A helical surface that sets greasy and aromatic side chains among acidic and polar ones poses a chemical problem: a binder must cover the nonpolar groups without burying the polar ones unpaired. Here that surface belongs to a DUF4411 family protein from Lactococcus, and the binder is an antibody Fv. Every structure, and every verdict on whether a mutation helps, hurts or leaves binding alone, is computed rather than measured.

Target sequence: MTKYLLDSNALIDAYDKLYPIGVFGSVWEWLITSKKFFITKQVYEELMAYDGDLKIWIQGHFEKNELIDEFIAVQEYALVADFLTSSGYWSEAGSGLWLNTSKTDPWLIAYGMHDSDCVIVTHENSSNPNPNSNSNSRKEPKIPFVASKNNVQVQHLWEVFSNENAVF

Starting antibody: VH: QVQLVQSGAEVKKPGASVKVSCRASGYTFTEYLIHWVRQAPGQGLEWMGWSLPNNDITNYTQKFQGRVTLTTDTSINTAYMELSRLRPDDTAVYYCARTDVRSPWKGELDPWGQGTLVTVSS VL: QSVLTQPPSASGSPGQSVTISCTGTSNDPGLLKFVSWYQHHPGKAPKLMIYEVSKRASGVPDRFSGSKSGNTASLTVSGLQAEDEADYYCNSNPFGKKMVFGGGTKLTVL

Folding the sequences together gives this model.
């Protein structure tokens, strides 16, 4: 049974730009009624800091007891941290962007490692860091690349709709 | 102030069990792992394991497998270490200590509880 | 038998420097990636002195310093004082593995 674990940027992008609820209400109804979409406690807190109507919608449709407690994946989180710091893909400053703050991204990947039924839903661009260059891809980790190296699936929201044969 | 306060000393016979408590205050209990470390007389510090508050996730050394149970009660911010089938070489001071769940690899145990002497003798 | 090896004792006179070593027993580079050092006075709880190899914990005097070279981490206590007489333990918590302490070093101030 596939569980879709939503990243903040996928929700924000969908709400503000791709599927405004006033025009695409059926998309948002499908998300809720499908019972396949989940958010972590830390993503919830990130959305509560977001200025806009999305946080009201999230509060109305995700009870706090329904949130994923990603801390149960603390052992997987340590493996993600090892990968970020030991693989050679990122500088110390780059890996630190994910490890020296309350960044949600490594916890999404860690939970995806913990629960093999999870697919991360993000709208981050896929980028492959080049360890032999000074490009920006080497300075900040991105979910699609890190997840793929840890055998965690990632989809864009439209890919989810396609794979689930969603009809609006 | 961040504190870990442990239960008092215990005297037990071989074959019995002991349950040591560690009450936390001054911080958000569920954001920190609780570690258990012991020191037998004349010996060094020995890591036993940790528990994650608010769930059943634990990690502990194979030496104590089947004998140690690490639990928490988040309603009273308290961690417990239960050691069963006690032997005389389990005589030690038992400490609790915490580490931020968001940096578990750093091994920053701070603060520590004051320690609980458990004596096992017939 | 710990995978982290420390000398059982070290000594120095007041005002001098002492270095305590902590050597991994395998070619596991991750073992010493994040090393911490604890001071333990008998009858008291251990106290965190150094974390992440070389960072001092809050309230720890700068005469305590940590370093690493190859497969060996070191704690150096300079300007040795009587209150520095204690047991010292190195500690590692390798990624995704179990925490380990070194065997401990009894530091004597002569």
């Amino acid at each position: 049974m596939t569980k879709y674990l939503l990243d903040s940027n996928a929700l924000i992008d969908a709400y503000d730009k791709l599927y405004p609820i006033g025009v695409f209400g059926s998309v948002w109804e499908w998300l809720i009624t499908s019972k396949k979409f989940f958010i972590t406690k830390q993503v919830y807190e990130e959305l509560m800091a977001y200025d806009g109507d999305l946080k009201i919608w999230i509060q109305g449709h995700f009870e706090k007891n329904e949130l994923i407690d990603e801390f149960i994946a603390v052992q997987e989180y340590a493996l993600v941290a090892d990968f970020l710091t030991s693989s050679g893909y990122w500088s110390e400053a780059g890996s630190g962007l994910w490890l020296n703050t309350s960044k949600t991204d490594p916890w999404l990947i860690a939970y995806g490692m913990h629960d093999s039924d999870c697919v991360i839903v993000t709208h981050e661009n896929s980028s492959n860091p080049n360890p032999n260059s000074n490009s920006n891809s080497r300075k900040e980790p991105k979910i699609p690349f890190v997840a793929s190296k840890n055998n965690v699936q990632v989809q864009h929201l439209w890919e989810v709709f396609s794979n689930e044969n969603a009809v609006f | 102030q961040v504190q870990l306060v442990q239960s008092g000393a215990e005297v037990k016979k071989p074959g019995a069990s002991v349950k040591v408590s560690c009450r936390a205050s001054g911080y958000t209990f569920t954001e920190y792992l609780i570690h258990w470390v012991r020191q037998a007389p004349g010996q060094g510090l020995e890591w036993m394991g940790w528990s994650l508050p608010n769930n059943d996730i634990t990690n502990y050394t194979q030496k104590f497998q089947g004998r140690v149970t690490l639990t928490t009660d988040t309603s009273i911010n308290t961690a417990y270490m239960e050691l069963s089938r006690l032997r005389p070489d389990d005589t030690a001071v038992y400490y609790c200590a915490r580490t931020d769940v968001r940096s578990p690899w750093k091994g920053e145990l701070d603060p520590w509880g004051q320690g609980t002497l458990v004596t096992v003798s017939s | 038998q710990s995978v982290l090896t420390q000398p059982p004792s070290a000594s120095g006179s007041p005002g001098q420097s002492v270095t305590i070593s902590c050597t991994g027993t395998s070619n596991d580079p991750g073992l010493l990636k994040f090393v911490s050092w604890y001071q333990h006075h008998p009858g008291k709880a251990p106290k965190l002195m150094i974390y992440e190899v070389s960072k001092r914990a809050s309230g720890v005097p700068d005469r305590f310093s940590g370093s690493k070279s190859g497969n060996t981490a070191s704690l150096t206590v300079s300007g040795l004082q009587a209150e520095d007489e204690a047991d010292y333990y190195c500690n590692s918590n390798p990624f995704g593995k179990k925490m380990v302490f070194g065997g401990g070093t009894k530091l004597t101030v002569l």

Numbering runs sequentially along each chain. Antibody residues are labelled heavy or light, and all others belong to the target. The starting design is the current lead until a variant surpasses it.

The first variant has arginine in place of heavy Pro104 and methionine in place of light Phe95. The modelled interaction gets much weaker, with no reliable binding position. The proline lay against Val74 and Tyr77, and the phenylalanine covered Ala78, Ala81 and Asp82. A charge may suit the proline's largely nonpolar patch poorly, but either mutation could be responsible.

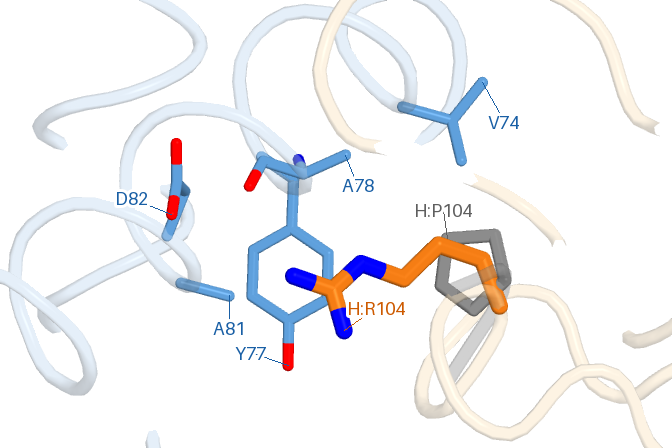
Arginine in place of heavy Pro104 is overlaid on the earlier pose near Val74 and Tyr77, with the old side chain gray, the new one orange and target residues blue. In every panel, a dashed line is a polar contact in that particular model; the description keeps to bonds found in a majority of the models.

With phenylalanine in place of heavy Trp105, predicted binding is about the same. The tryptophan touched Tyr77, Ala78, Ala81 and Leu99; the smaller ring keeps the first two and reaches Val74. Heavy Ser103 and Lys106 gain hydrogen bonds while some packing elsewhere is lost, so the changes plausibly cancel. The current lead stays.

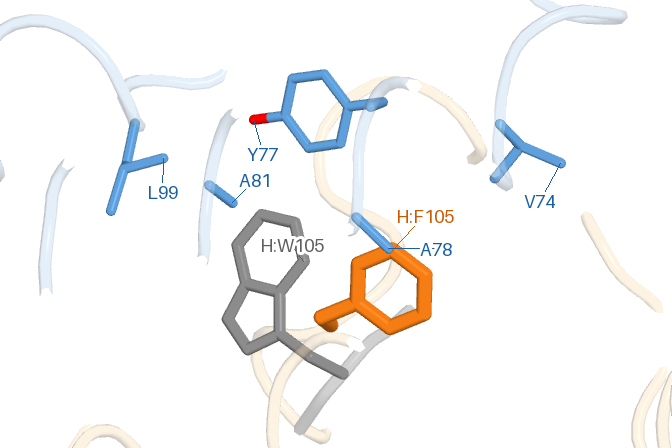
Phenylalanine in place of heavy Trp105 is shown with Val74, Tyr77, Ala78, Ala81 and Leu99.

Next come proline in place of heavy Leu52, tyrosine in place of heavy Trp105 and tryptophan in place of light Phe95. The computed interaction weakens sharply, and the complex has no dependable arrangement. Leu52 rested on Phe71, and the two aromatics shared Ala78 and Ala81. Proline may distort its loop, or the new rings may fit badly.

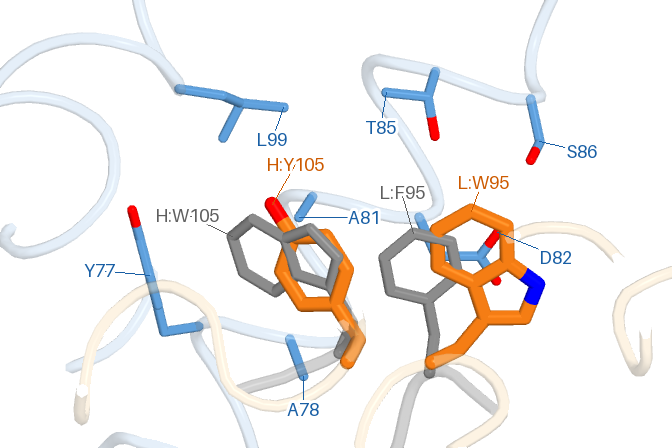
Tyrosine in place of heavy Trp105 and tryptophan in place of light Phe95 are overlaid on the earlier pose near Tyr77, Ala78, Ala81 and Asp82.

Histidine in place of heavy Asn55 makes the modelled interaction stronger. The asparagine only grazed Asp69 and Ile72, whereas the histidine lies against both and hydrogen-bonds to Asp69. Heavy Val101 also reaches Trp107. A ring offering both a flat face and a hydrogen-bond donor seems well matched to an acid beside a hydrophobic residue. This variant becomes the current lead.

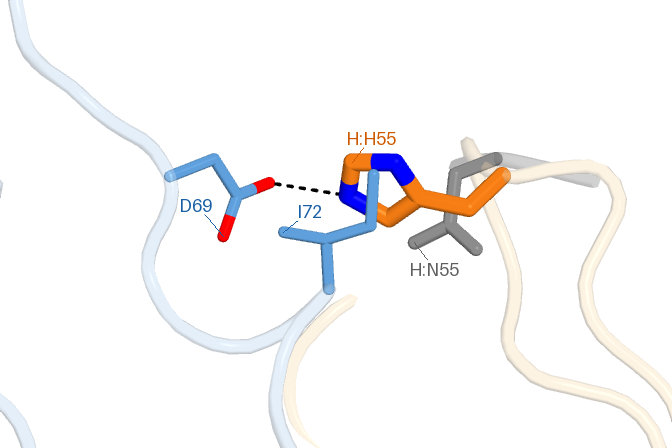
Histidine in place of heavy Asn55 is shown with Asp69 and Ile72.

Another variant puts valine in place of heavy Leu52, tyrosine in place of heavy His55 and lysine in place of heavy Ile57. Predicted binding is far weaker, and no convincing complex forms. These CDR-H2 residues had engaged Phe71, Asp69 and Ile72. The mutations shorten one hydrophobic side chain, remove the hydrogen-bonding histidine and introduce a charge beside Ile72, and any of these could matter.

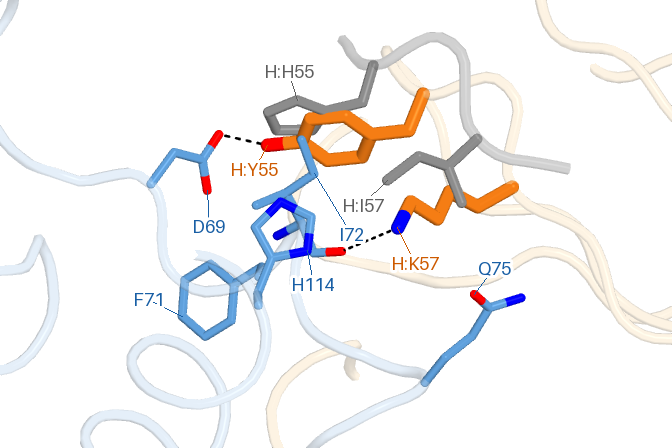
Tyrosine in place of heavy His55 and lysine in place of heavy Ile57 are shown with Asp69, Phe71, Ile72 and Gln75.

With isoleucine in place of heavy Glu31, glutamate in place of light Phe95 and methionine in place of light Gly96, the modelled interaction gets much weaker. The isoleucine meets Phe71 as its predecessor did, and the methionine covers Ala78 and Ala81, where glycine offered little. Light Glu95, however, holds no lasting contact. Repulsion from Asp82 is plausible, though untested on its own.

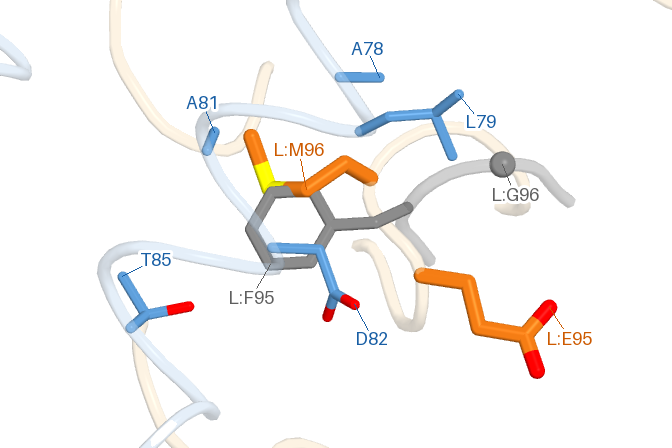
Glutamate in place of light Phe95 and methionine in place of light Gly96 are shown with Ala78, Leu79, Ala81 and Asp82.

Glycine in place of light Phe95, as a lone mutation, weakens the computed interaction. The ring's coverage of Ala78, Ala81 and Asp82 shrinks to a faint touch on Ala78. In this loop as it stands, the lost packing apparently goes uncompensated.

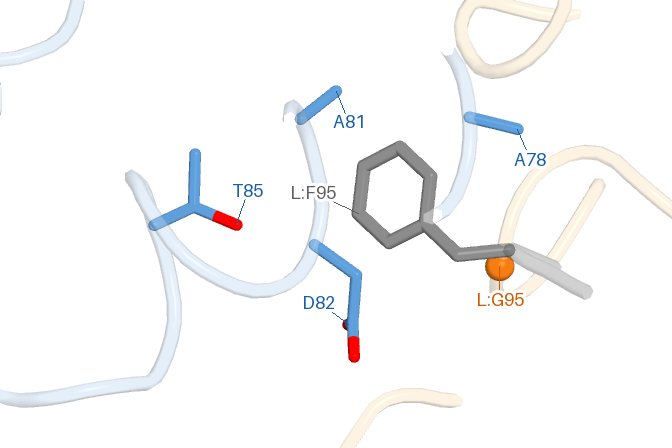
Glycine in place of light Phe95 is shown with Ala78, Ala81, Asp82 and Thr85.

Three heavy mutations follow: phenylalanine in place of Leu52, serine in place of Asn54 and isoleucine in place of Val101. The modelled interaction gets weaker. The phenylalanine still meets Phe71 and the serine still only brushes Asp69, but the isoleucine loses Trp107. The antibody shifts, and heavy Arg102 gains a salt bridge to Glu45 while losing its backbone hydrogen bond with Tyr77. Extra bulk around Phe71 may be what moves it.

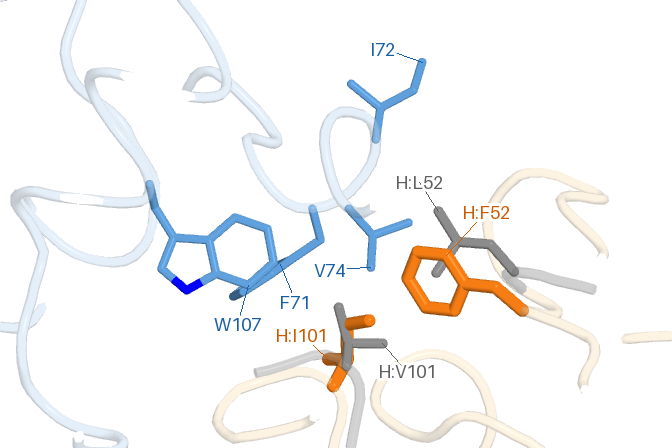
Isoleucine in place of heavy Val101 and phenylalanine in place of heavy Leu52 are shown with Phe71, Val74 and Trp107.

Tryptophan in place of heavy Arg102, paired with tyrosine in place of light Phe95, leaves predicted binding far weaker. The model cannot place the antibody with confidence. The arginine lay along Phe71, Thr101 and Trp107 and made the backbone hydrogen bond with Tyr77. A rigid indole may be unable to follow that path, though the tyrosine's added hydroxyl could also contribute.

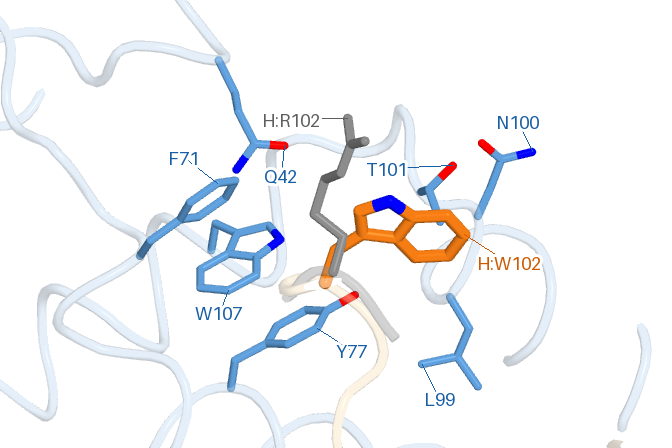
Tryptophan in place of heavy Arg102 is overlaid on the earlier pose near Phe71, Tyr77, Thr101 and Trp107.

With tryptophan in place of heavy Ile57, the computed interaction gets much weaker. The isoleucine sat against Ile72, and this mutation alone leaves the binding position uncertain. Both side chains are hydrophobic, so size or shape is the likelier problem.

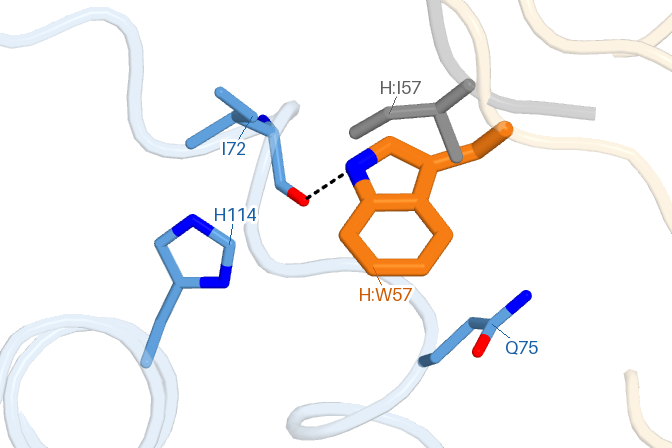
Tryptophan in place of heavy Ile57 is shown with Ile72, Gln75 and His114.

The next variant combines phenylalanine in place of heavy Leu52, tyrosine in place of heavy Ile57 and methionine in place of light Phe95. Modelled binding weakens greatly, with no trustworthy complex. The original residues met Phe71, Ile72 and the patch around Ala78. The result fits a dislike of large rings at heavy position 57, but cannot single that mutation out.

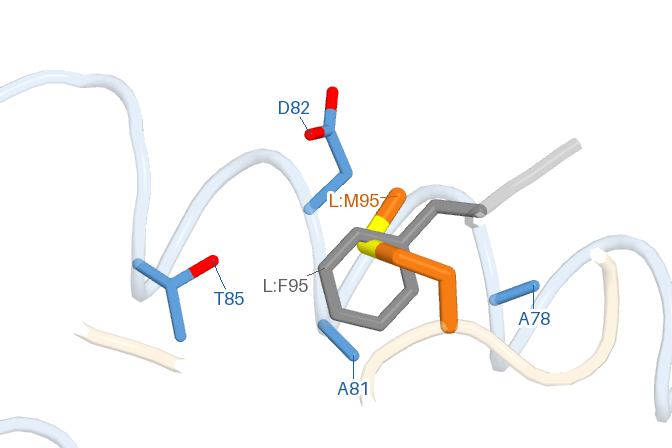
Methionine in place of light Phe95 is shown with Ala78, Ala81, Asp82 and Thr85.

Glycine in place of both light Phe95 and light Lys97 makes the modelled interaction stronger. The ring's packing disappears and the lysine had no stable contact; the glycines merely skim Asp82 and Ala78. The gains lie in CDR-L1, where light Asp28 and Pro29 engage Ser86 and light Lys33 hydrogen-bonds to the backbone of Glu92. Heavy His55 loses its packing against Asp69.

Because light Gly95 alone lowered predicted binding, the second glycine makes the difference in this pairing, although it is never tried separately. A trimmer, more flexible CDR-L3 may let the neighbouring loop settle closer. This variant is now the current lead.

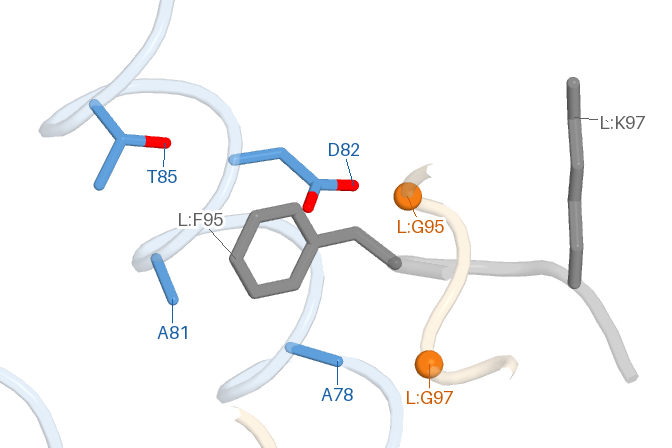
Glycines in place of light Phe95 and Lys97 are shown with Ala78, Ala81, Asp82 and Thr85.

Then come phenylalanine in place of both heavy Pro104 and heavy Trp105, and methionine in place of light Lys33. The predicted interaction strengthens. In the current lead the proline touches only Tyr77, while the new ring spans Val74, Tyr77 and Ala78. Heavy Phe105 keeps the tryptophan's partners, Tyr77, Ala81 and Leu99. The methionine gives up the lysine's hydrogen bonds but lies against Thr85, Glu92 and Ser95.

Broader nonpolar coverage is a reasonable explanation. Heavy Phe105 alone was neutral in an earlier background, but the credit here belongs to the set, and all three mutations are carried forward.

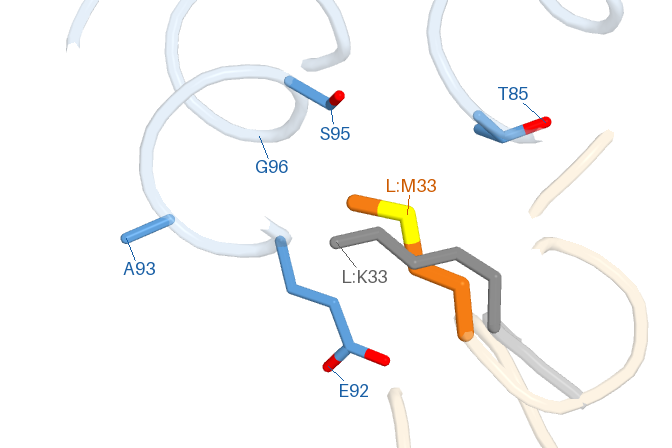
Methionine in place of light Lys33 is shown with Thr85, Glu92 and Ser95.

Valine in place of heavy Thr58 leaves the modelled interaction essentially unchanged. Both residues make the same backbone hydrogen bond with Gln75, which suggests the threonine's hydroxyl contributes little. The current lead keeps threonine.

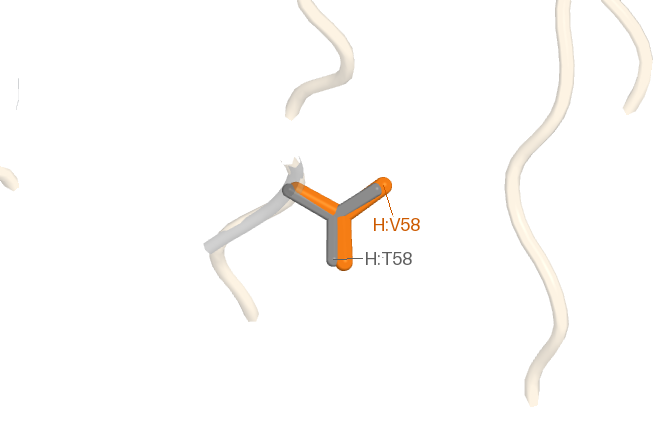
Valine in place of heavy Thr58 is shown, with no target residue near enough to be drawn.

The best design overall carries heavy His55, Phe104 and Phe105 with light Met33, Gly95 and Gly97. Its interface is confidently modelled, and its predicted interaction is far stronger than that of the starting antibody.

Final antibody: VH: QVQLVQSGAEVKKPGASVKVSCRASGYTFTEYLIHWVRQAPGQGLEWMGWSLPNHDITNYTQKFQGRVTLTTDTSINTAYMELSRLRPDDTAVYYCARTDVRSFFKGELDPWGQGTLVTVSS VL: QSVLTQPPSASGSPGQSVTISCTGTSNDPGLLMFVSWYQHHPGKAPKLMIYEVSKRASGVPDRFSGSKSGNTASLTVSGLQAEDEADYYCNSNPGGGKMVFGGGTKLTVL

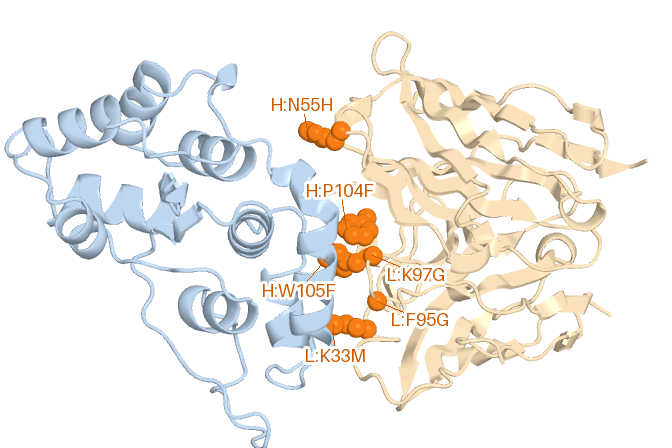
The whole final complex is shown with the target pale blue, the antibody pale orange and the side chains that differ from the start as orange spheres.

For this target, the predictions favor a nonpolar centre with polar partners around it. Aromatic rings at heavy 104 and 105 cover Val74, Tyr77, Ala78, Ala81 and Leu99. Aliphatic side chains of modest size at heavy 52, 57 and 101 fit around Phe71 and Ile72, alongside the long, flexible heavy Arg102. At the edges, heavy His55 hydrogen-bonds to Asp69, light Asp28 to Ser86, and light Lys68 forms a salt bridge with Glu92, which light Met33 also lies against. Paired glycines at light 95 and 97 accompany a backbone hydrogen bond between light Gly96 and Asp82.

The predictions argue against tryptophan at heavy 57 and against removing the light Phe95 ring with no other change. Less certainly, since these came only in combinations, they disfavor extra bulk around Phe71, replacing heavy Arg102, and new charges at heavy 57, heavy 104 or light 95.